# An antibody Fv against the Treponema Toxin PIN

The target was Toxin PIN from Treponema, and the binder was an antibody Fv. Every structure and outcome here was computed, and none was measured in an assay.

Target sequence: MVLLIDTNVIIDVAIKRTPFYEDSKKIFDYCSSKRVNGIIAAHSITNLWYIMRKQYTTEQRRKFVSALFDYFEISSLNKDKLLAAIQRDNFSDFEDCLQDECAAAVHADFIITRDKNDFKNSKIKALLPGEALKILF

Starting design: VH: DVQLQESGPSLVKPSQTLSLTCSVTGDSFSLYFVSWIRKFPGNRLEYMGYVVLRSKALYNPSLKSRISITRDTSKNQYYLDLNSVTTEDTATYYCANWSRPYWGQGTLVTVSA VL: DIVLTQSPATLSVTPGNSVSLSCRASQSLKLQLHWYQQKSHESPRLLIKFIEQLESGIPSRFSGSGSGTDFTLSINSVETEDFGMYFCQQTNEDSFTFGGGTKLEIK

In silico complex, binder last:
Amino acid sequence: MVLLIDTNVIIDVAIKRTPFYEDSKKIFDYCSSKRVNGIIAAHSITNLWYIMRKQYTTEQRRKFVSALFDYFEISSLNKDKLLAAIQRDNFSDFEDCLQDECAAAVHADFIITRDKNDFKNSKIKALLPGEALKILF
Amino acid sequence: DVQLQESGPSLVKPSQTLSLTCSVTGDSFSLYFVSWIRKFPGNRLEYMGYVVLRSKALYNPSLKSRISITRDTSKNQYYLDLNSVTTEDTATYYCANWSRPYWGQGTLVTVSA
Amino acid sequence: DIVLTQSPATLSVTPGNSVSLSCRASQSLKLQLHWYQQKSHESPRLLIKFIEQLESGIPSRFSGSGSGTDFTLSINSVETEDFGMYFCQQTNEDSFTFGGGTKLEIK
Repeated sequence: MVLLIDTNVIIDVAIKRTPFYEDSKKIFDYCSSKRVNGIIAAHSITNLWYIMRKQYTTEQRRKFVSALFDYFEISSLNKDKLLAAIQRDNFSDFEDCLQDECAAAVHADFIITRDKNDFKNSKIKALLPGEALKILF
Repeated sequence: DVQLQESGPSLVKPSQTLSLTCSVTGDSFSLYFVSWIRKFPGNRLEYMGYVVLRSKALYNPSLKSRISITRDTSKNQYYLDLNSVTTEDTATYYCANWSRPYWGQGTLVTVSA
Repeated sequence: DIVLTQSPATLSVTPGNSVSLSCRASQSLKLQLHWYQQKSHESPRLLIKFIEQLESGIPSRFSGSGSGTDFTLSINSVETEDFGMYFCQQTNEDSFTFGGGTKLEIK
């Protein structure tokens, strides 16, 4: 099973954001399992790095991001994905549209996000962390 | 387009190790996992296992003691080793990918004395 | 291991008619049920993931439904190219068990 993990779910784990941390952490734990292949879009890493600066040293951020690379694959960015996302007007947020293009490029089965409504027009079906825990696991 | 091709011996003796190779050609298809599935005489399918990134593997529990699935990313190749074979391991062996509906042609392996 | 029981074992149909193929699991699968087709002298191909998600390039006459332990593959207006074997597969536990298959043949 292939899951693309949206930036907000990654941030919730990284900063232990209540009340979202518990479900998002369980999703992370399943992505370390043999049955699940977790994917992160490349632009999520840059967003994560920026957000973590408020609570974490550079060394702590290196450690966390390096650990992500042990458990997750990265869906790269290129001109084709950027152009595809720019040309779509059925998303309210360009970065979310780019998440969907990254998910489609790796043929993800689902996108895991806290903001399901933002993905209502996605090519790849979006699930909340709690939904995914209930129906996939 | 992406292509998967199985290769290896068509005849293996009992108690030996069956070794097969899946070669993948095309785009960056190898991001995910390649599965091994076999079809027995009488049309029964059995999922054998797959390898994921960083040499993690999932194996069918019925085969776990005898099976190894590995990969060489530099060659875009995936390997199946099945130890201590018997005539009951006679089957057509396929490699396949979950994320895209590509299967190899399959290769018939006969286990016979 | 989870056992998948497919019925009927063989289904004879005249092209243009609709059919339904059954898959029953020994325990609940949640969404972890998938369907494959294998035509004569061909490799299997994935038709449907997660009960009802039609794979890219698969004709819309194929559909999946069900929940819990009872699942159905439906083919609306069977075409001559649809004859062959159909298998369900579970991915709810590590065995990833296939069903015994249903042979769809011309009447």

Binder residues are labelled HC (heavy chain) or LC (light chain), and all others belong to the target. Numbering runs sequentially along each chain.

In the starting model, HC Leu31 and HC Tyr32 lay against target Val106, while CDR-H2 reached Lys34, Arg35, Phe69 and Glu73, and CDR-H3 met His107 and Asp109. CDR-L1 held the target's C-terminus, Ile135 to Phe137, and CDR-L2 covered Met1 and Phe110. Salt bridges joined LC Lys49 to Asp109 and LC Asp94 to Arg35.

## 1. HC Ala57 to Gly

Changing HC Ala57 to Gly was predicted to be damaging relative to the starting design. Both residues only grazed target Lys34, so the contacts did not explain the result. Glycine may have made this part of CDR-H2 too flexible.

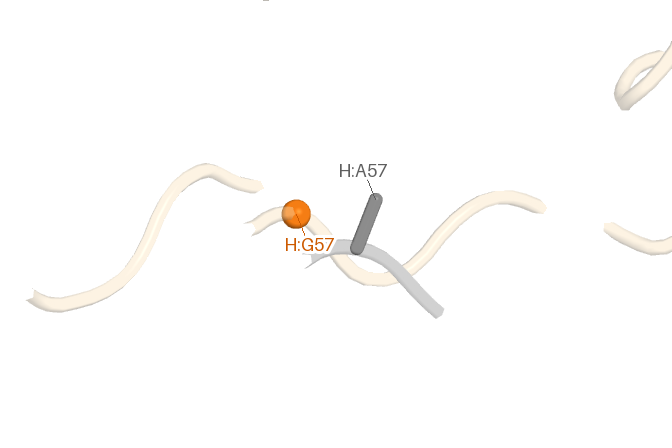
HC Ala57 to Gly, with the old side chain gray and the new residue orange; target residues, blue in close-ups, are too distant to appear. The close-ups each come from a single predicted structure, whose polar contacts are dashed; a bond that most other predictions lack is treated as absent in the text.

## 2. HC Phe29 to Glu, HC Ser99 to Asn, LC Asp94 to Arg

With HC Phe29 to Glu, HC Ser99 to Asn and LC Asp94 to Arg, the modelled interface deteriorated. HC Phe29 had no stable partner, whereas the glutamate hydrogen-bonded to target Ser75 and Ser76 and paired with Lys81. HC Asn99 turned a glancing contact with His107 into packing and a bond to its backbone.

In CDR-L3, however, LC Arg94 gave up the salt bridge to Arg35, which also lost its contacts with HC Leu58 and LC Asn92. Those losses probably outweighed the gains, although the substitutions were not separated here.

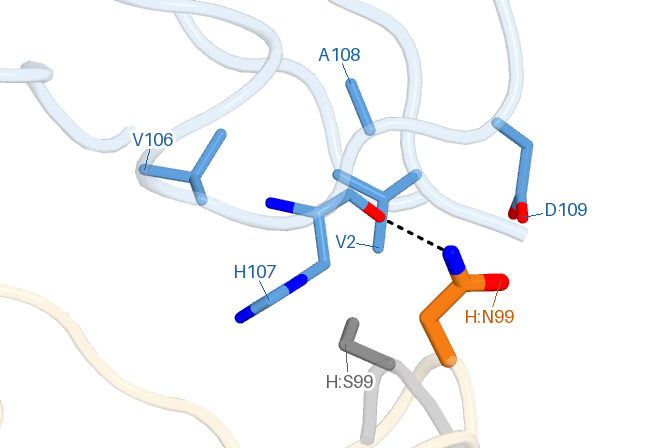
HC Ser99 to Asn, beside target Val2 and Val106 through Asp109.

## 3. HC Lys56 to Thr, HC Ser99 to Tyr, LC Lys49 to Tyr

The variant combining HC Lys56 to Thr, HC Ser99 to Tyr and LC Lys49 to Tyr was far less likely to bind, by the model. It could not be placed reliably on the target, so its contacts were unknown. Both HC positions had been marginal, while the framework residue LC Lys49 had paired with Asp109. Losing that charge, or crowding CDR-H3 with a ring, could have contributed.

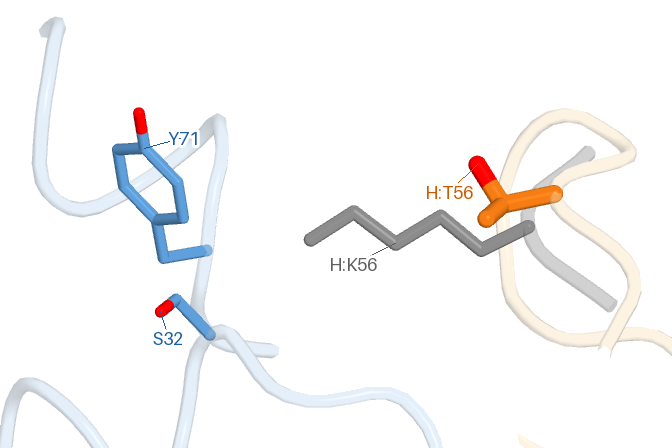
HC Lys56 to Thr near target Ser32 and Tyr71, with the variant superposed on the earlier pose.

## 4. LC Leu31 to Ile, LC Asn92 to Gly, LC Phe96 to Leu

Together, LC Leu31 to Ile, LC Asn92 to Gly and LC Phe96 to Leu were predicted to be damaging. The isoleucine preserved the contacts with target Ile135 and Leu136. Arg35, though, lost its hydrogen bond to the LC Asn92 backbone and its packing against LC Phe96 and HC Leu58. New contacts elsewhere, with Lys34, Phe72 and Lys134, apparently did not make up for uncovering the arginine.

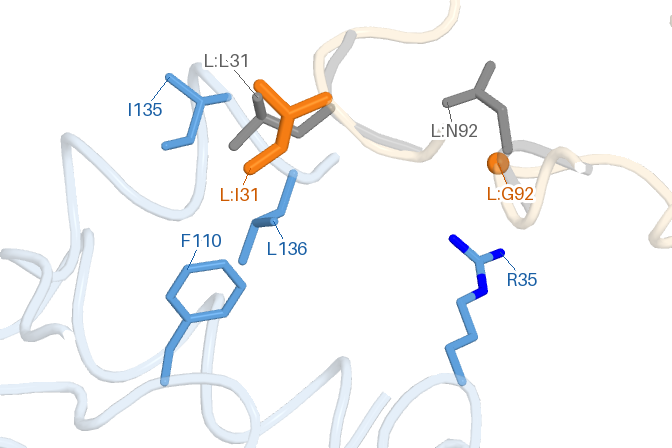
LC Leu31 to Ile and LC Asn92 to Gly, with target Arg35, Phe110, Ile135 and Leu136.

## 5. HC Arg54 to Asp, HC Arg100 to Leu, LC Ser95 to Asn

Introducing HC Arg54 to Asp, HC Arg100 to Leu and LC Ser95 to Asn made binding much less likely, by the model. HC Arg54 had bonded to the backbone of target Phe69 and HC Arg100 had rested on His107, while LC Ser95 had no lasting contact. No trustworthy pose emerged, leaving the cause uncertain, though aspartate cannot replace arginine as a donor to a backbone carbonyl.

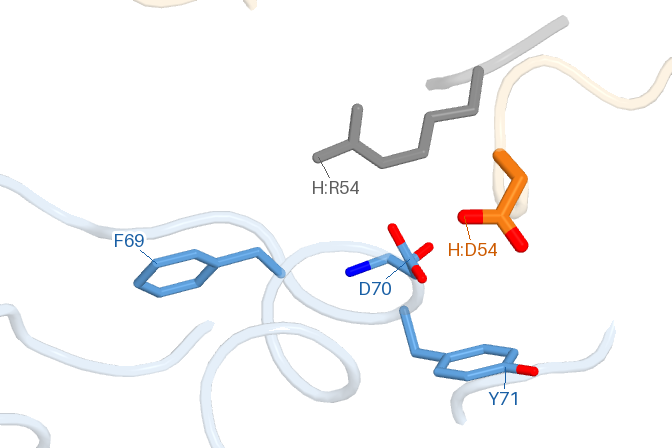
HC Arg54 to Asp near target Phe69, Asp70 and Tyr71, with the variant superposed on the earlier pose.

## 6. HC Leu31 to Glu, HC Leu58 to Phe, LC Lys30 to Asn

After HC Leu31 to Glu, HC Leu58 to Phe and LC Lys30 to Asn, the modelled interface deteriorated sharply. HC Glu31 lost the leucine's hydrophobic contact with target Val106. LC Asn30 settled against Ile135, giving up the longer lysine's packing and hydrogen bond at Phe137. HC Phe58 still covered Lys34 and Arg35, so the other two substitutions seemed the likelier causes.

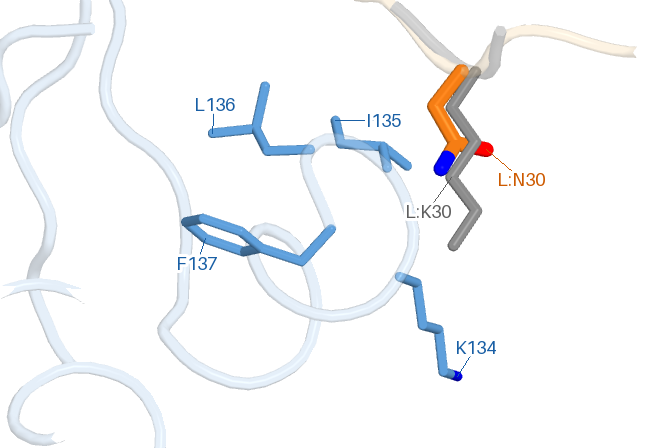
LC Lys30 to Asn, beside target Lys134 through Phe137.

## 7. HC Arg54 to Gly

On its own, HC Arg54 to Gly was predicted to be damaging, and the starting design remained the running best. The hydrogen bond to the target's Phe69 backbone disappeared with nothing in its place. That loss, perhaps with a looser CDR-H2, was a plausible explanation.

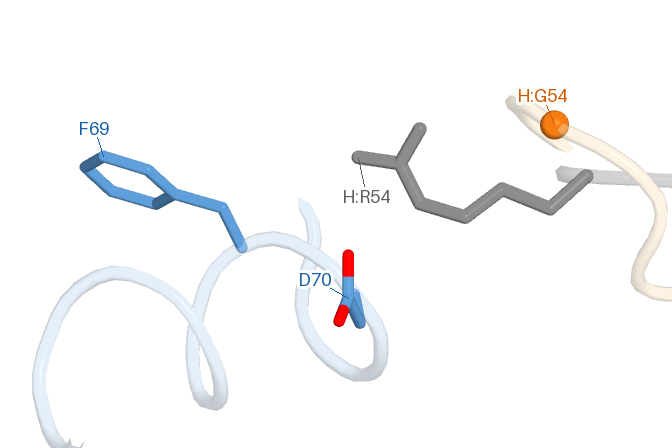
HC Arg54 to Gly, with target Phe69 and Asp70.

## 8. HC Phe29 to Glu, HC Tyr32 to Thr, HC Leu53 to Arg

With HC Phe29 to Glu, HC Tyr32 to Thr and HC Leu53 to Arg, the modelled interface improved, and this variant became the running best. In CDR-H1, the previously unengaged HC position 29 now formed a salt bridge with target Lys81, bonded to Ser75 and lay against Ala105 and Val106. HC Thr32 gave up the tyrosine's contact with Val106.

In CDR-H2, HC Leu53 had merely leaned on Glu73, whereas the arginine paired with its charge and bonded to the Asp70 backbone. Matching charges at both sites probably helped, but this variant could not apportion the credit.

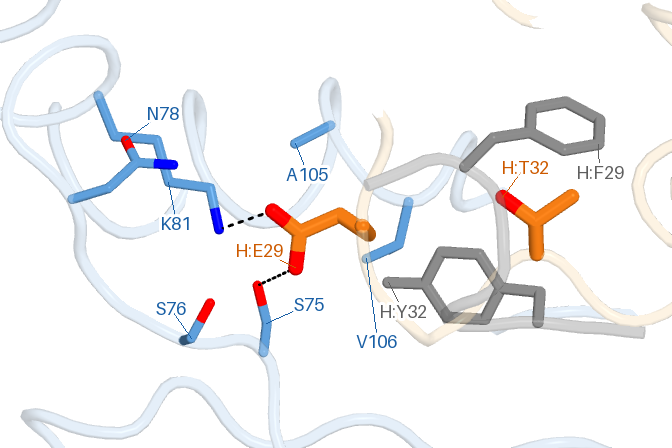
HC Phe29 to Glu and HC Tyr32 to Thr near target Ser75, Ser76, Lys81 and Val106, with the old binder superposed on the new pose.

## 9. LC Gln53 to Met

The substitution LC Gln53 to Met was predicted to be advantageous and was carried into the running best. Both side chains packed against target Phe110 from CDR-L2. With the partner unchanged, the likely difference was chemical: a flexible, nonpolar thioether can suit an aromatic ring better than an amide does.

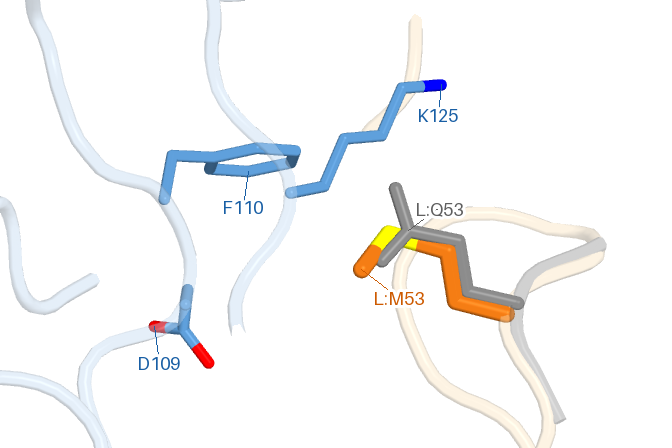
LC Gln53 to Met, with target Asp109, Phe110 and Lys125.

## 10. LC Asp94 to Arg

Tried alone, LC Asp94 to Arg left the design far less likely to bind than the running best, by the model. The salt bridge to target Arg35 gave way to two positive charges close together, which presumably repelled. HC Lys56, which in the running best bonded to the backbones of Cys31, Ser33 and Val36, also lost those bonds.

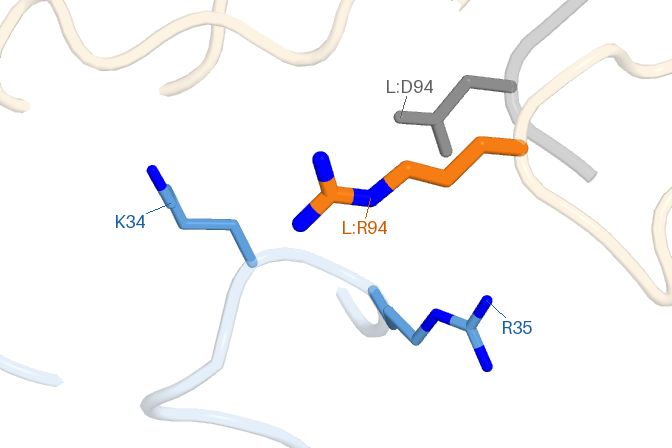
LC Asp94 to Arg, beside target Lys34 and Arg35.

## 11. HC Phe33 to Trp, HC Ser99 to Asn, LC Asp94 to Arg

Combining HC Phe33 to Trp, HC Ser99 to Asn and LC Asp94 to Arg was predicted to be severely damaging. The ring at HC position 33 moved from target Glu73 to Val2 and Asn37, and HC Asn99 exchanged His107 for Val2 and the Val106 backbone. Arg35 lost its salt bridge and its packing against HC Leu58 and LC Phe96. The charge reversal may have been enough, so the HC substitutions could not be judged individually.

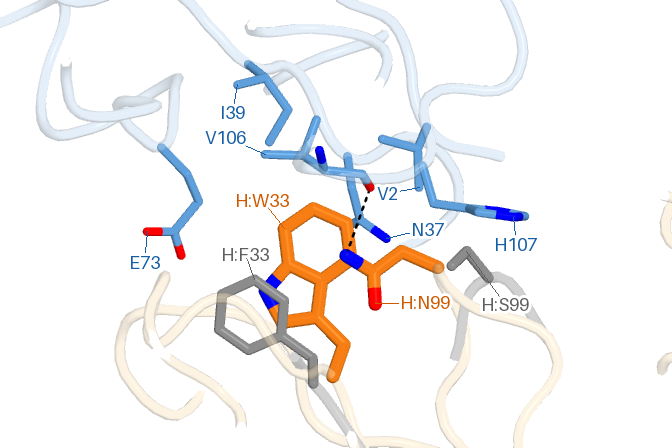
HC Phe33 to Trp and HC Ser99 to Asn, with target Val2, Asn37, Glu73, Val106 and His107.

## 12. HC Glu29 to Phe

On reverting HC Glu29 to Phe, the modelled interface deteriorated greatly. The salt bridge to target Lys81 and the bonds to Ser75 and Ser76 vanished, and the ring found no stable partner. This isolated the glutamate as an important contributor, probably because a carboxylate complements that polar, positively charged patch.

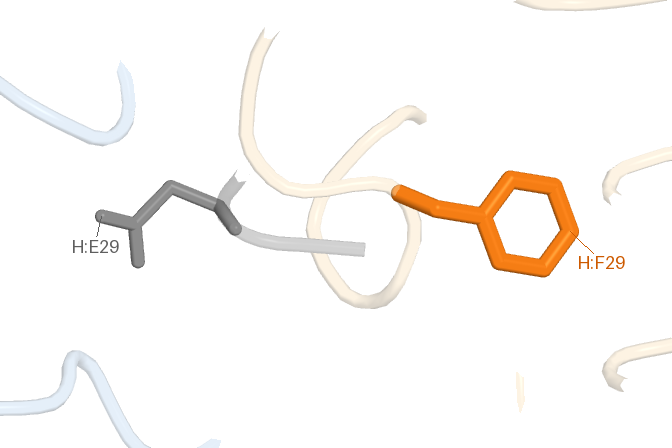
HC Glu29 to Phe, with the old binder superposed on the new pose and no target residue near enough to draw.

## 13. HC Val52 to His

The HC Val52 to His variant was less likely to bind, by the model. In CDR-H2, the valine's packing against target Glu73 was traded for a hydrogen bond to Asn37, while HC Lys56 let go of the Cys31, Ser33 and Val36 backbones. The bulkier ring may have disturbed the loop more than its new bond was worth.

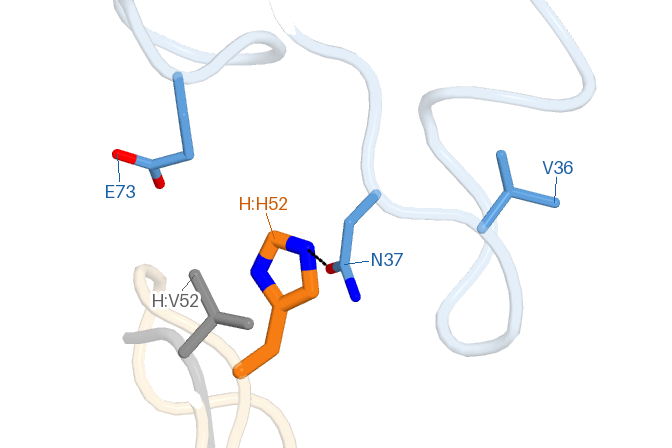
HC Val52 to His, with target Val36, Asn37 and Glu73.

## 14. LC Gln32 to Val

Changing LC Gln32 to Val was predicted to be damaging. The CDR-L1 glutamine had hydrogen-bonded to the backbone of target Leu136, whereas valine could only pack against that residue. A polar side chain therefore seemed preferable, although HC Lys56 again lost its backbone bonds and the cost may not have been wholly local.

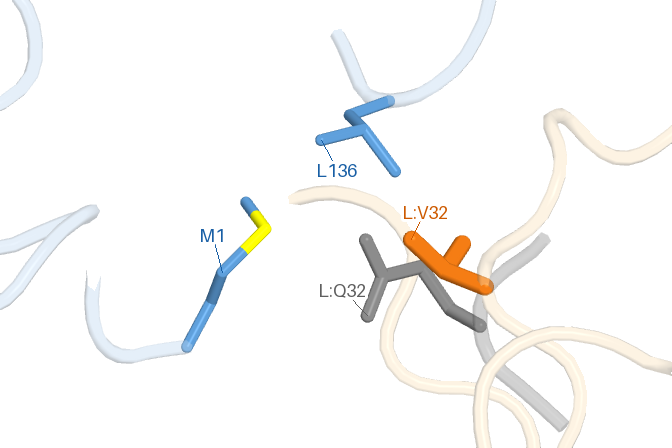
LC Gln32 to Val, with target Met1 and Leu136.

## The overall best design

The best design was variant 9: VH: DVQLQESGPSLVKPSQTLSLTCSVTGDSESLTFVSWIRKFPGNRLEYMGYVVRRSKALYNPSLKSRISITRDTSKNQYYLDLNSVTTEDTATYYCANWSRPYWGQGTLVTVSA VL: DIVLTQSPATLSVTPGNSVSLSCRASQSLKLQLHWYQQKSHESPRLLIKFIEMLESGIPSRFSGSGSGTDFTLSINSVETEDFGMYFCQQTNEDSFTFGGGTKLEIK

It carried HC Phe29 to Glu, HC Tyr32 to Thr, HC Leu53 to Arg and LC Gln53 to Met. By the model, it was far more likely to bind than the start, and its interface was predicted with confidence.

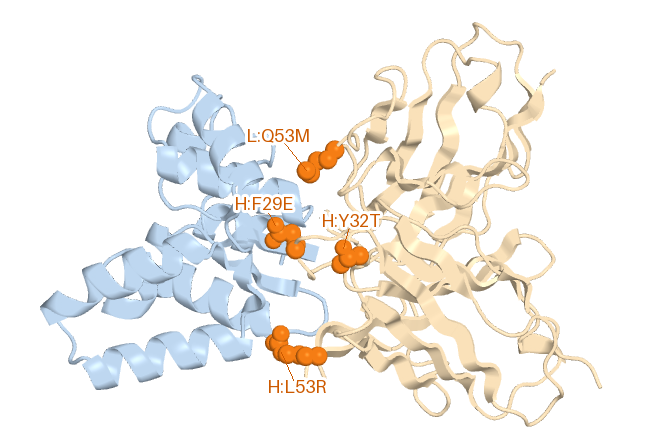
The final complex, with the target pale blue, the binder pale orange and the substituted side chains as orange spheres.

## What this target wants from a binder

The predictions favored complementary charges, most clearly acidic side chains at HC position 29, facing target Lys81, and LC position 94, facing Arg35. Basic residues met the target's acids, HC Arg53 at Glu73 and LC Lys49 at Asp109, though neither was tested alone.

They also favored nonpolar packing, with methionine preferred to glutamine at LC position 53 over Phe110. The best model retained LC Phe50 on that patch, HC Leu31 on Val106, a compact HC Val52 on Glu73, and HC Leu58 and LC Phe96 around Arg35. Long polar side chains, HC Lys56, LC Lys30 and LC Gln32, reached the target's backbone.

The predictions argued against placing a positive charge beside Arg35 or uncovering it, putting glycine at HC positions 54 or 57, and trading the LC Gln32 hydrogen bond for packing alone.